# Fitting a minibinder to a MarR-type protein

How can a small protein hold on to a surface that is partly greasy and partly charged? That was the problem posed by this site on a bacterial HTH MarR-type domain-containing protein, where helical valines, alanines and a proline lay beside glutamates, a serine and a loop arginine. Every structure and every effect on binding described here came from computation, and none was measured.

The target sequence: MTTRWLDEDEQRSWRAFMWGSRLLMEALDRQLQRDEGLPHAYYMILSALSEAPGRTLTMSELAQTVRGSASRLSHAVARLEEAGLVRRERHRSDKRTTMAMLTEEGVAKVVAAAPGHVEAVRNLLFDRLTPEQGEQLGLIFRTVLGGLDDLDAPARRWSGERVAAVGGDDLAGGEQGHEGTDDHDRPR

The starting binder, 67 residues long: GHSPAAKKIMAFLRASIRKVRRGEDGMNPKQTRGFIAFAERIKRLVSDPEVRRLTVELIRLLKAKLQ

A model of the two together, with the target as the first chain:
Amino acid sequence: MTTRWLDEDEQRSWRAFMWGSRLLMEALDRQLQRDEGLPHAYYMILSALSEAPGRTLTMSELAQTVRGSASRLSHAVARLEEAGLVRRERHRSDKRTTMAMLTEEGVAKVVAAAPGHVEAVRNLLFDRLTPEQGEQLGLIFRTVLGGLDDLDAPARRWSGERVAAVGGDDLAGGEQGHEGTDDHDRPR
Amino acid sequence: GHSPAAKKIMAFLRASIRKVRRGEDGMNPKQTRGFIAFAERIKRLVSDPEVRRLTVELIRLLKAKLQ
Repeated sequence: MTTRWLDEDEQRSWRAFMWGSRLLMEALDRQLQRDEGLPHAYYMILSALSEAPGRTLTMSELAQTVRGSASRLSHAVARLEEAGLVRRERHRSDKRTTMAMLTEEGVAKVVAAAPGHVEAVRNLLFDRLTPEQGEQLGLIFRTVLGGLDDLDAPARRWSGERVAAVGGDDLAGGEQGHEGTDDHDRPR
Repeated sequence: GHSPAAKKIMAFLRASIRKVRRGEDGMNPKQTRGFIAFAERIKRLVSDPEVRRLTVELIRLLKAKLQ
């Protein structure tokens, strides 16, 4: 079996994607930590909850949305709960299910953080693209994720309704694919 | 009385209303539609009556701006 090597143009695009996406995520994380004292991963959790019905998701639903290791998610939710931004409670009808809910303080945090984060997304990405490039970016990921959906089956699909929301909350949701597994996996 | 969280959100809404009324918001029509969507989310998320009132007023001003 012979490897189907990437050609020079494909390699250039691949490297640009790998480095560009990593550098972009790092810059957005620095912006949120500087402006709000909040890691990007934590903001993603708050944002996902803010978009959910009743500002509540099961821990399983949240894991599917923000993507990352279960231990990293559990740690992040515990820290957000300690900060008063999220609350956990058991599901009324299924005691094995834990719910995560955005508190009033969590809502205020999202409202406070969203404008600056949207501005960062604009400055770092959309202001540097033509309108056509912005459209193609969305199309490219819809194409790639459609193939990934086939492999993973419990599909969440990108929808046009997320574009109607103000700011990077919806765009931040699309940037989750590069949260590493490098973080410490420690008990409390 | 209002909770500390509600007071923070009210401050944001009052500042936003002030900028829009003065024509100092600096937004084009597409950005204005995006801000309307964000304000609609605040309205859905918060039960405080004053927050809801301010959010409705902000949405009204933003929609008028789009005419």

Let us begin with the initial fit. The binder's S3, in a loop, hydrogen-bonded to target E104. Along binder helix 1, A5 lay against target E104 and E105, I9 against A108, and F12 against V111 and P115. From helix 2, F38 covered target V111 and A114, I42 touched V111, R41 engaged S50 and E51, and L45 met S50, R55 and V107.

Each round made changes to the reference, meaning the best binder so far.

## Round 1: F12L + I42A

With F12L + I42A, predicted affinity fell sharply. Both binder residues had rested on target V111, and F12 also on P115, but the variant could not be placed reliably. Shrinking two side chains around one valine probably removed too much nonpolar cover.

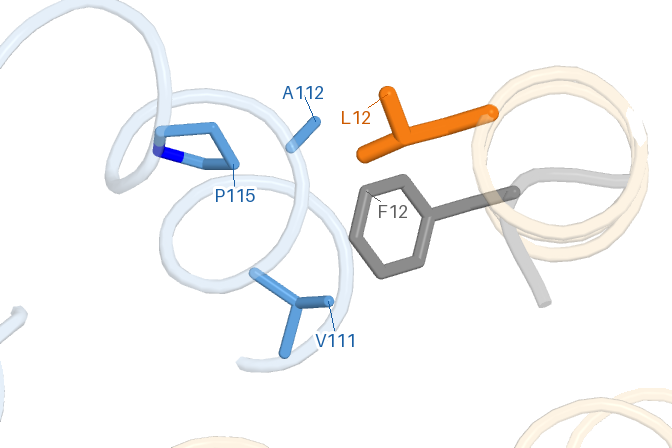
F12L near target V111, A112 and P115, with the old side chain gray, the new one orange and target residues blue. Here and below, any dashes link polar atoms that lie close in one sampled model; the text goes by what most predictions agree on, which may be fewer bonds.

## Round 2: A5V + A37N

A5V + A37N brought a steep fall in predicted affinity, and no dependable binding geometry emerged. Binder A37, in helix 2, had no lasting target contact, whereas A5 sat against target E104 and E105. A branched valine may have crowded that spot.

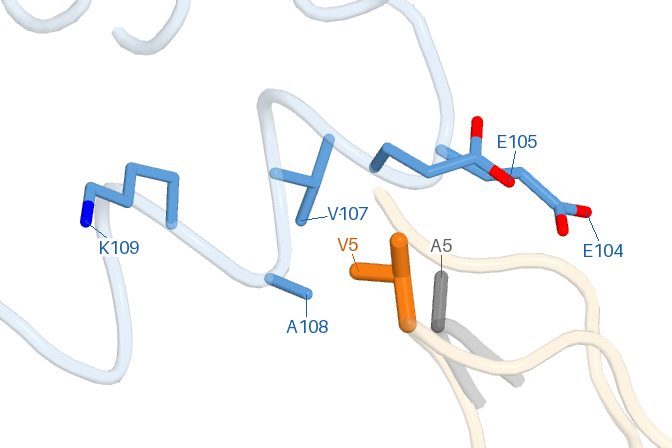
A5V laid onto the earlier design's pose, near target E104, E105 and A108.

## Round 3: K8R + E40K

Predicted affinity rose with K8R + E40K. On helix 1, K8 had only grazed target A108; as the binder shifted, R8 formed a salt bridge with target E105. Arginine's broad, positive tip suits a carboxylate, making this a plausible explanation, although position 40 also changed charge without gaining a steady contact. The pair became part of the reference.

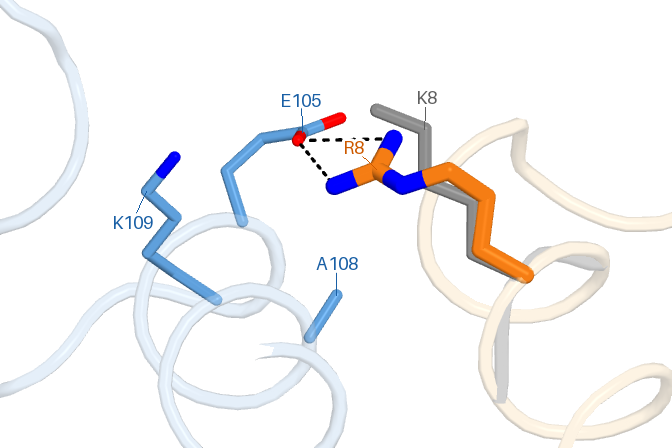
K8R near target E105, A108 and K109, with the old binder laid onto the new pose.

## Round 4: A6S + I9L

After A6S + I9L, predicted affinity dropped a long way. Binder S6 newly brushed target A108, and L9 added V111 to its A108 contact. But the binder moved: S3 lost target E104, F12 lost V111, and R8 left E105 to lie near the like-charged K109. Although F38 gained target P115, the added packing apparently could not repay those losses.

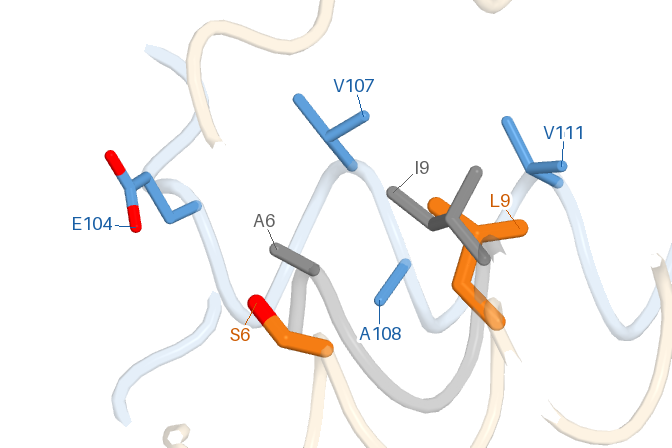
I9L and A6S near target E104, V107, A108 and V111.

## Round 5: S3N + F38L

S3N + F38L lowered predicted affinity greatly, leaving the binder's placement uncertain. Serine had supplied the hydrogen bond to target E104, and phenylalanine a broad face against V111 and A114. Either the longer polar group or the smaller hydrophobe could have spoiled the fit.

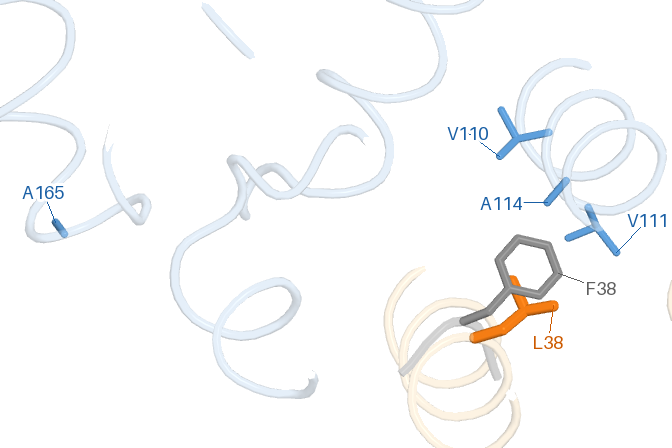
F38L near target V110, V111 and A114.

## Round 6: F38M + R44S

For F38M + R44S, the fall in predicted affinity was large, with no trustworthy complex to inspect. Binder R44, in helix 2, had lacked a steady partner. Suspicion therefore leaned toward F38M, since flexible methionine may replace a flat ring poorly over target V111 and A114.

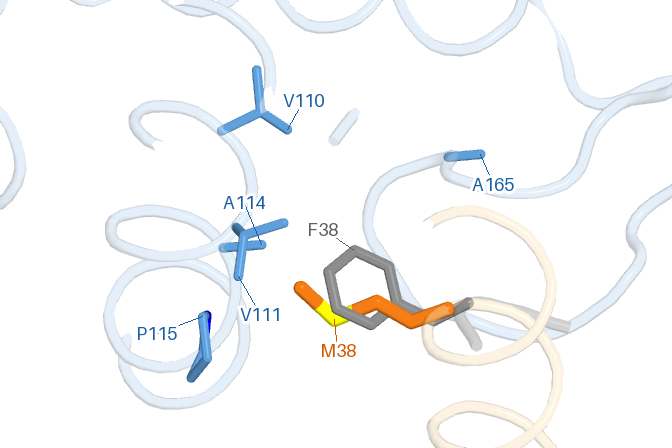
F38M near target V110, V111, A114 and P115.

## Round 7: R33Q + R44E

Predicted affinity fell with R33Q + R44E. Neither helix 2 position held a steady target contact before or after, yet the binder shifted and its R41 lost the salt bridge to target E51. Making this helix more negative may have discouraged its approach to the glutamate.

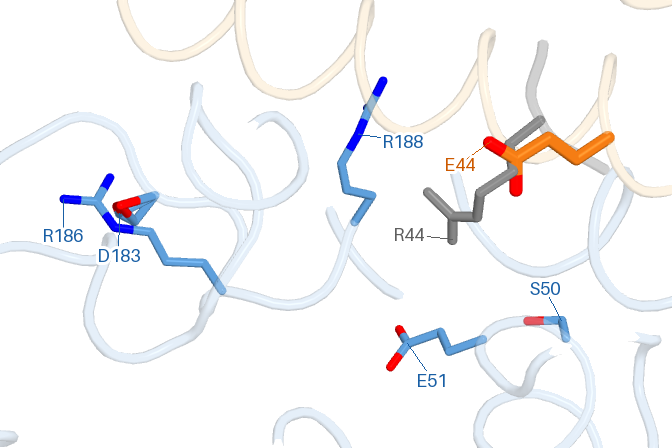
R44E near target S50, E51, R186 and R188.

## Round 8: K43E + R44E

K43E + R44E also produced a fall in predicted affinity. Again neither position engaged the target directly, and again binder R41 lost target E51, while its hydrogen bond moved from the S50 side chain to the backbone. The shared R44E suggested a charge effect, though it was never tested alone.

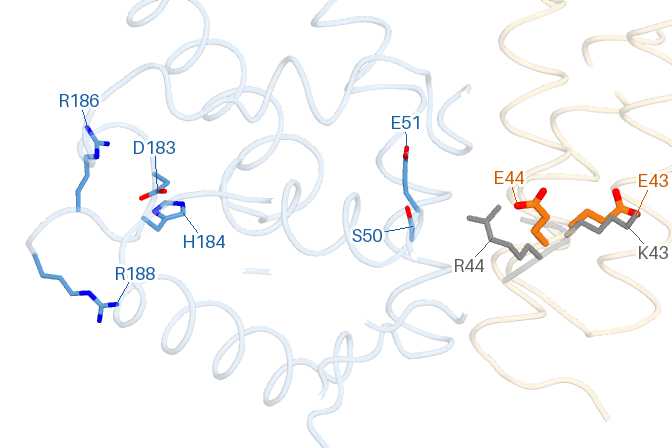
R44E and K43E near target S50, E51, H184 and R186.

## Round 9: A5W + R41S

Under A5W + R41S, predicted affinity plunged, and the binder found no convincing position. Tryptophan put great bulk where alanine had met target E104 and E105. Serine, short and neutral, could not reproduce arginine's salt bridge to target E51. Either might have been enough.

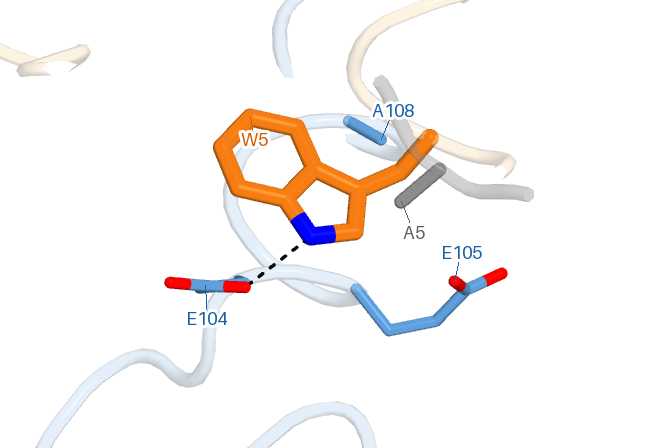
A5W near target E104, E105 and A108.

## Round 10: K30R + L45N

With K30R + L45N, predicted affinity rose. Position 30, in helix 2, stayed without a steady contact. The binder adjusted, and N45 traded leucine's packing on target S50 for a hydrogen bond to its backbone, while keeping the backbone bond to R55 and packing against R55 and V107. A compact amide seemed to suit this partly polar edge. Both changes were carried forward.

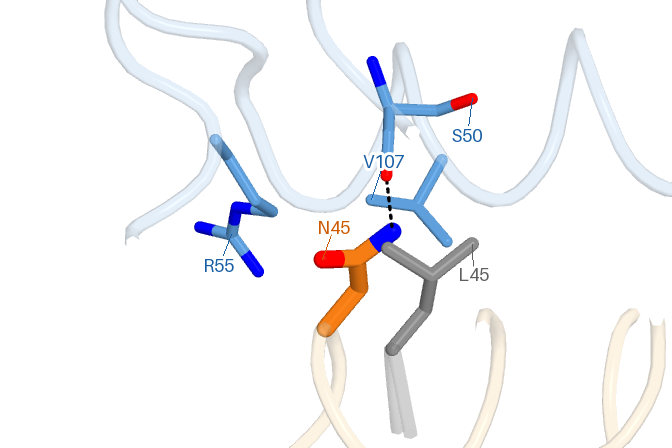
L45N near target S50, R55 and V107.

## Round 11: I9S + I36M

I9S + I36M sent predicted affinity far down, and the bound arrangement became unclear. Binder I9 had covered target A108, which a small, polar serine would do poorly. I36 had no stable target contact, although altering it could have disturbed helix 2.

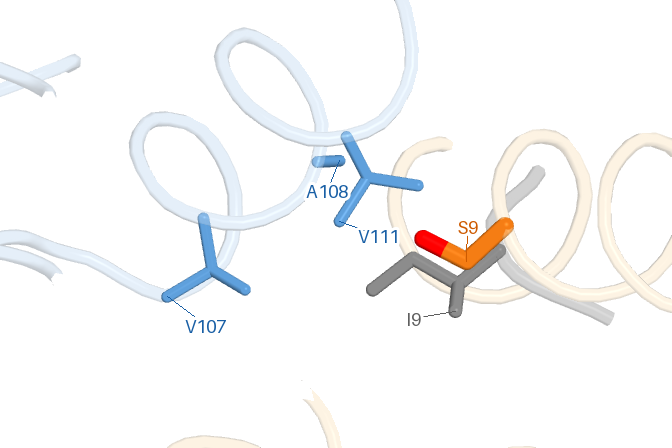
I9S near target V107, A108 and V111.

## Round 12: S3H + F12L

A large fall in predicted affinity followed S3H + F12L, with no reliable docking. Histidine may have been too bulky to copy serine's bond to target E104. Notice also that F12L had now twice accompanied this outcome, hinting that target V111 and P115 favored the ring.

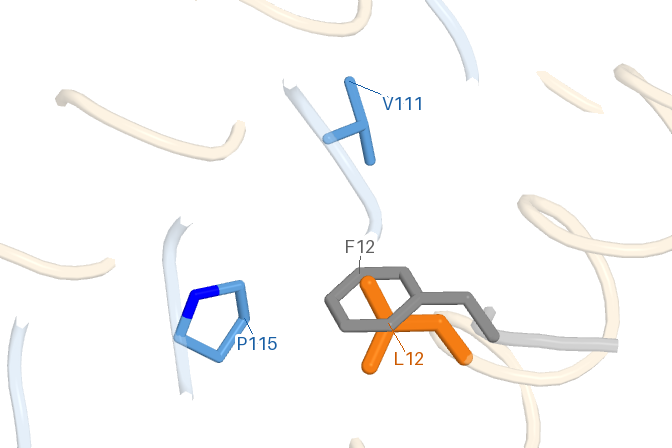
F12L near target V111 and P115.

## Round 13: S3T + K43H

Predicted affinity rose for S3T + K43H. In a shifted pose, binder T3 retained the hydrogen bond to target E104 and also packed against it, as one might expect from keeping a hydroxyl and adding a methyl. That may explain the gain, since position 43 still had no steady partner. Both entered the reference.

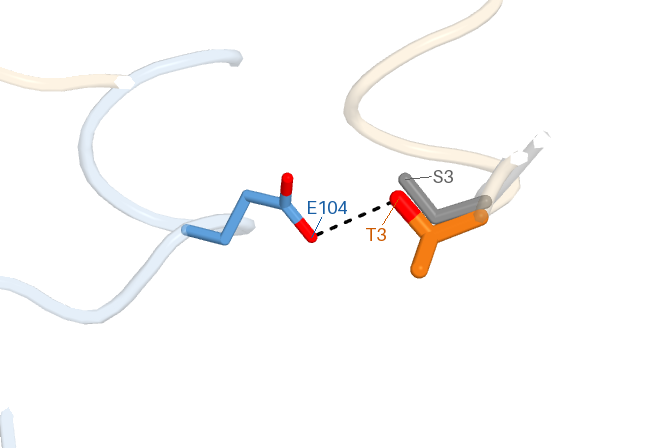
S3T beside target E104.

## Round 14: G34S + F38M

G34S + F38M cut predicted affinity severely. Position 34, in helix 2, made no lasting contact either way. Binder M38 kept target V111 but lost A114, and as the binder moved, R41 lost its hold on target S50 and its salt bridge to E51. The ring may have helped to seat the whole helix.

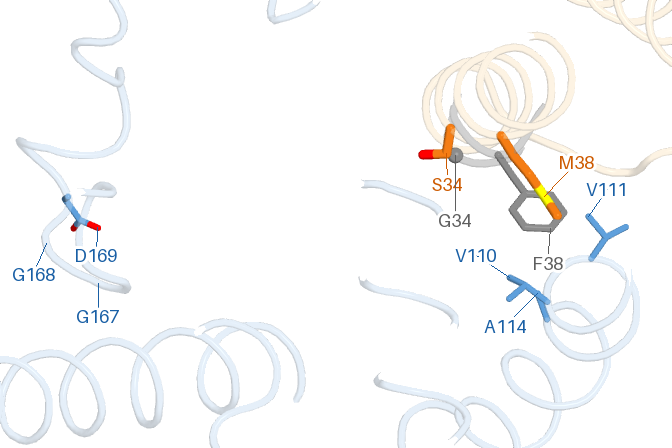
F38M and G34S near target V110, V111, A114 and G168.

## Round 15: A6K + F38Y

With A6K + F38Y, predicted affinity fell steeply, and no credible complex formed. Binder A6 had only skimmed target E104. Tyrosine preserved the ring that had covered target V111 and A114, but its hydroxyl may have fitted that nonpolar patch badly. The new lysine could also have contributed.

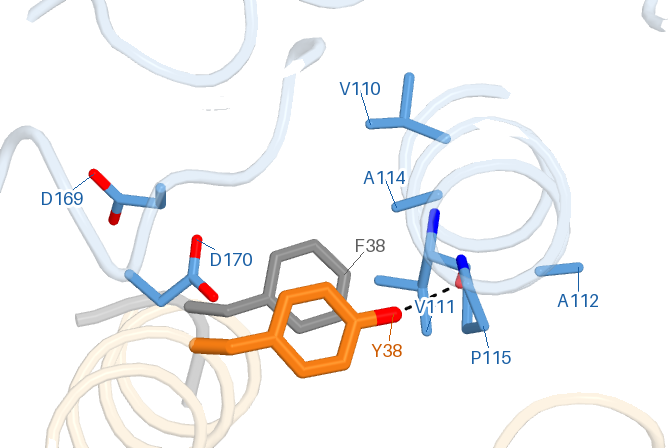
F38Y near target V110, V111, A114 and P115.

## Round 16: R8M + F12Y

Predicted affinity fell heavily after R8M + F12Y. The binder shifted, with Y12 still lying on target V111 and P115. M8 packed against target A108 and A112 but gave up the E105 salt bridge. That was the clearest loss, though a cost from tyrosine's hydroxyl could not be excluded.

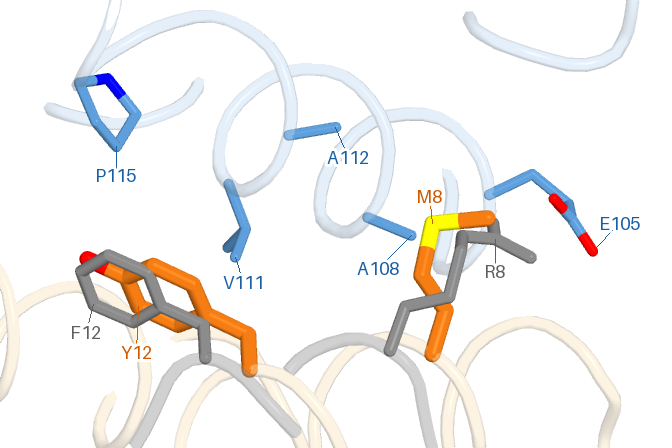
R8M and F12Y near target E105, A108, V111, A112 and P115.

## Round 17: A37H + N45Y

A37H + N45Y led to a deep fall in predicted affinity. Position 37 remained without a steady partner. Binder Y45 kept target R55, packed on G54 and hydrogen-bonded to the backbones of A52 and G54, but left S50 and V107. Binder A5 gained a backbone bond to target E105, while R41 lost its bond to S50. The large ring probably pushed the binder into a poorer position.

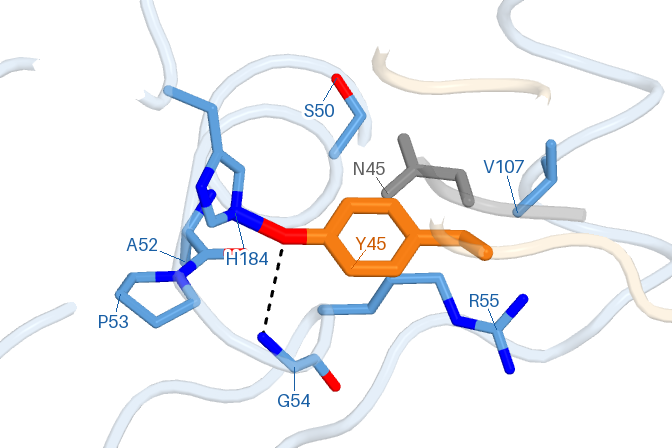
N45Y near target S50, A52, G54, R55 and V107.

## Round 18: A5I + G34H

On making A5I + G34H, predicted affinity fell sharply, and the binder's position could not be established. G34 had no steady target contact. Like valine and tryptophan, isoleucine may have overfilled the space alanine occupied against target E104 and E105.

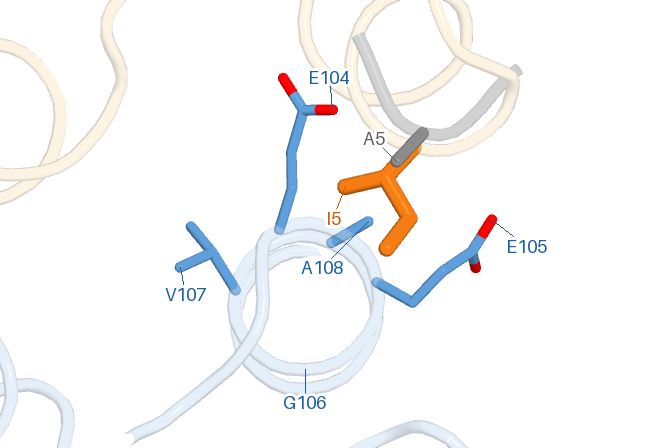
A5I laid onto the earlier design's pose, near target E104, E105, V107 and A108.

## What the predictions favored

The best design came from round 13 and carried S3T + K8R + K30R + E40K + K43H + L45N. Its interface was modelled with confidence, and its predicted affinity stood far above that of the start.

The final sequence: GHTPAAKRIMAFLRASIRKVRRGEDGMNPRQTRGFIAFAKRIHRNVSDPEVRRLTVELIRLLKAKLQ

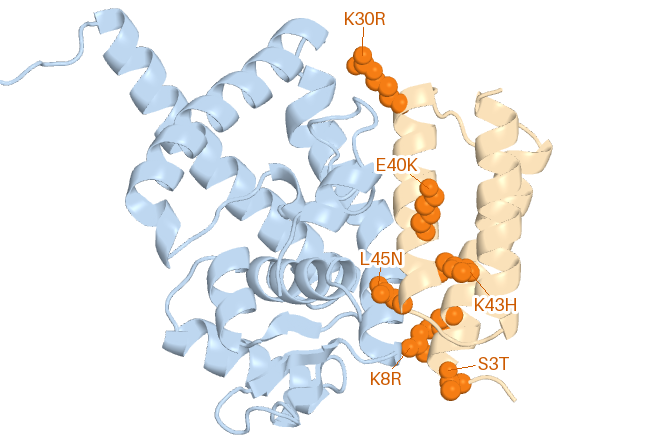
The final complex, with the target pale blue, the binder pale orange and side chains that differ from the start as orange spheres.

So what did this target want? Because changes came in pairs, each preference remained an inference. At the center, the predictions favored nonpolar cover: binder F12 and F38 over target V111, P115 and A114, I9 on A108, and I42 on V111, with loop residue V46 on V107.

At the edges, they favored well-matched polar groups: a small hydroxyl at binder position 3 for target E104, arginines at 8 and 41 for target E105 and E51, and a compact amide at 45 for the backbone of target S50.

They argued against anything larger than alanine at binder position 5, replacing either phenylalanine or I9, a bulky ring at 45, and added negative charge around 44. Above all, they disfavored new contacts that came at the cost of the salt bridges and hydrogen bonds flanking the nonpolar center.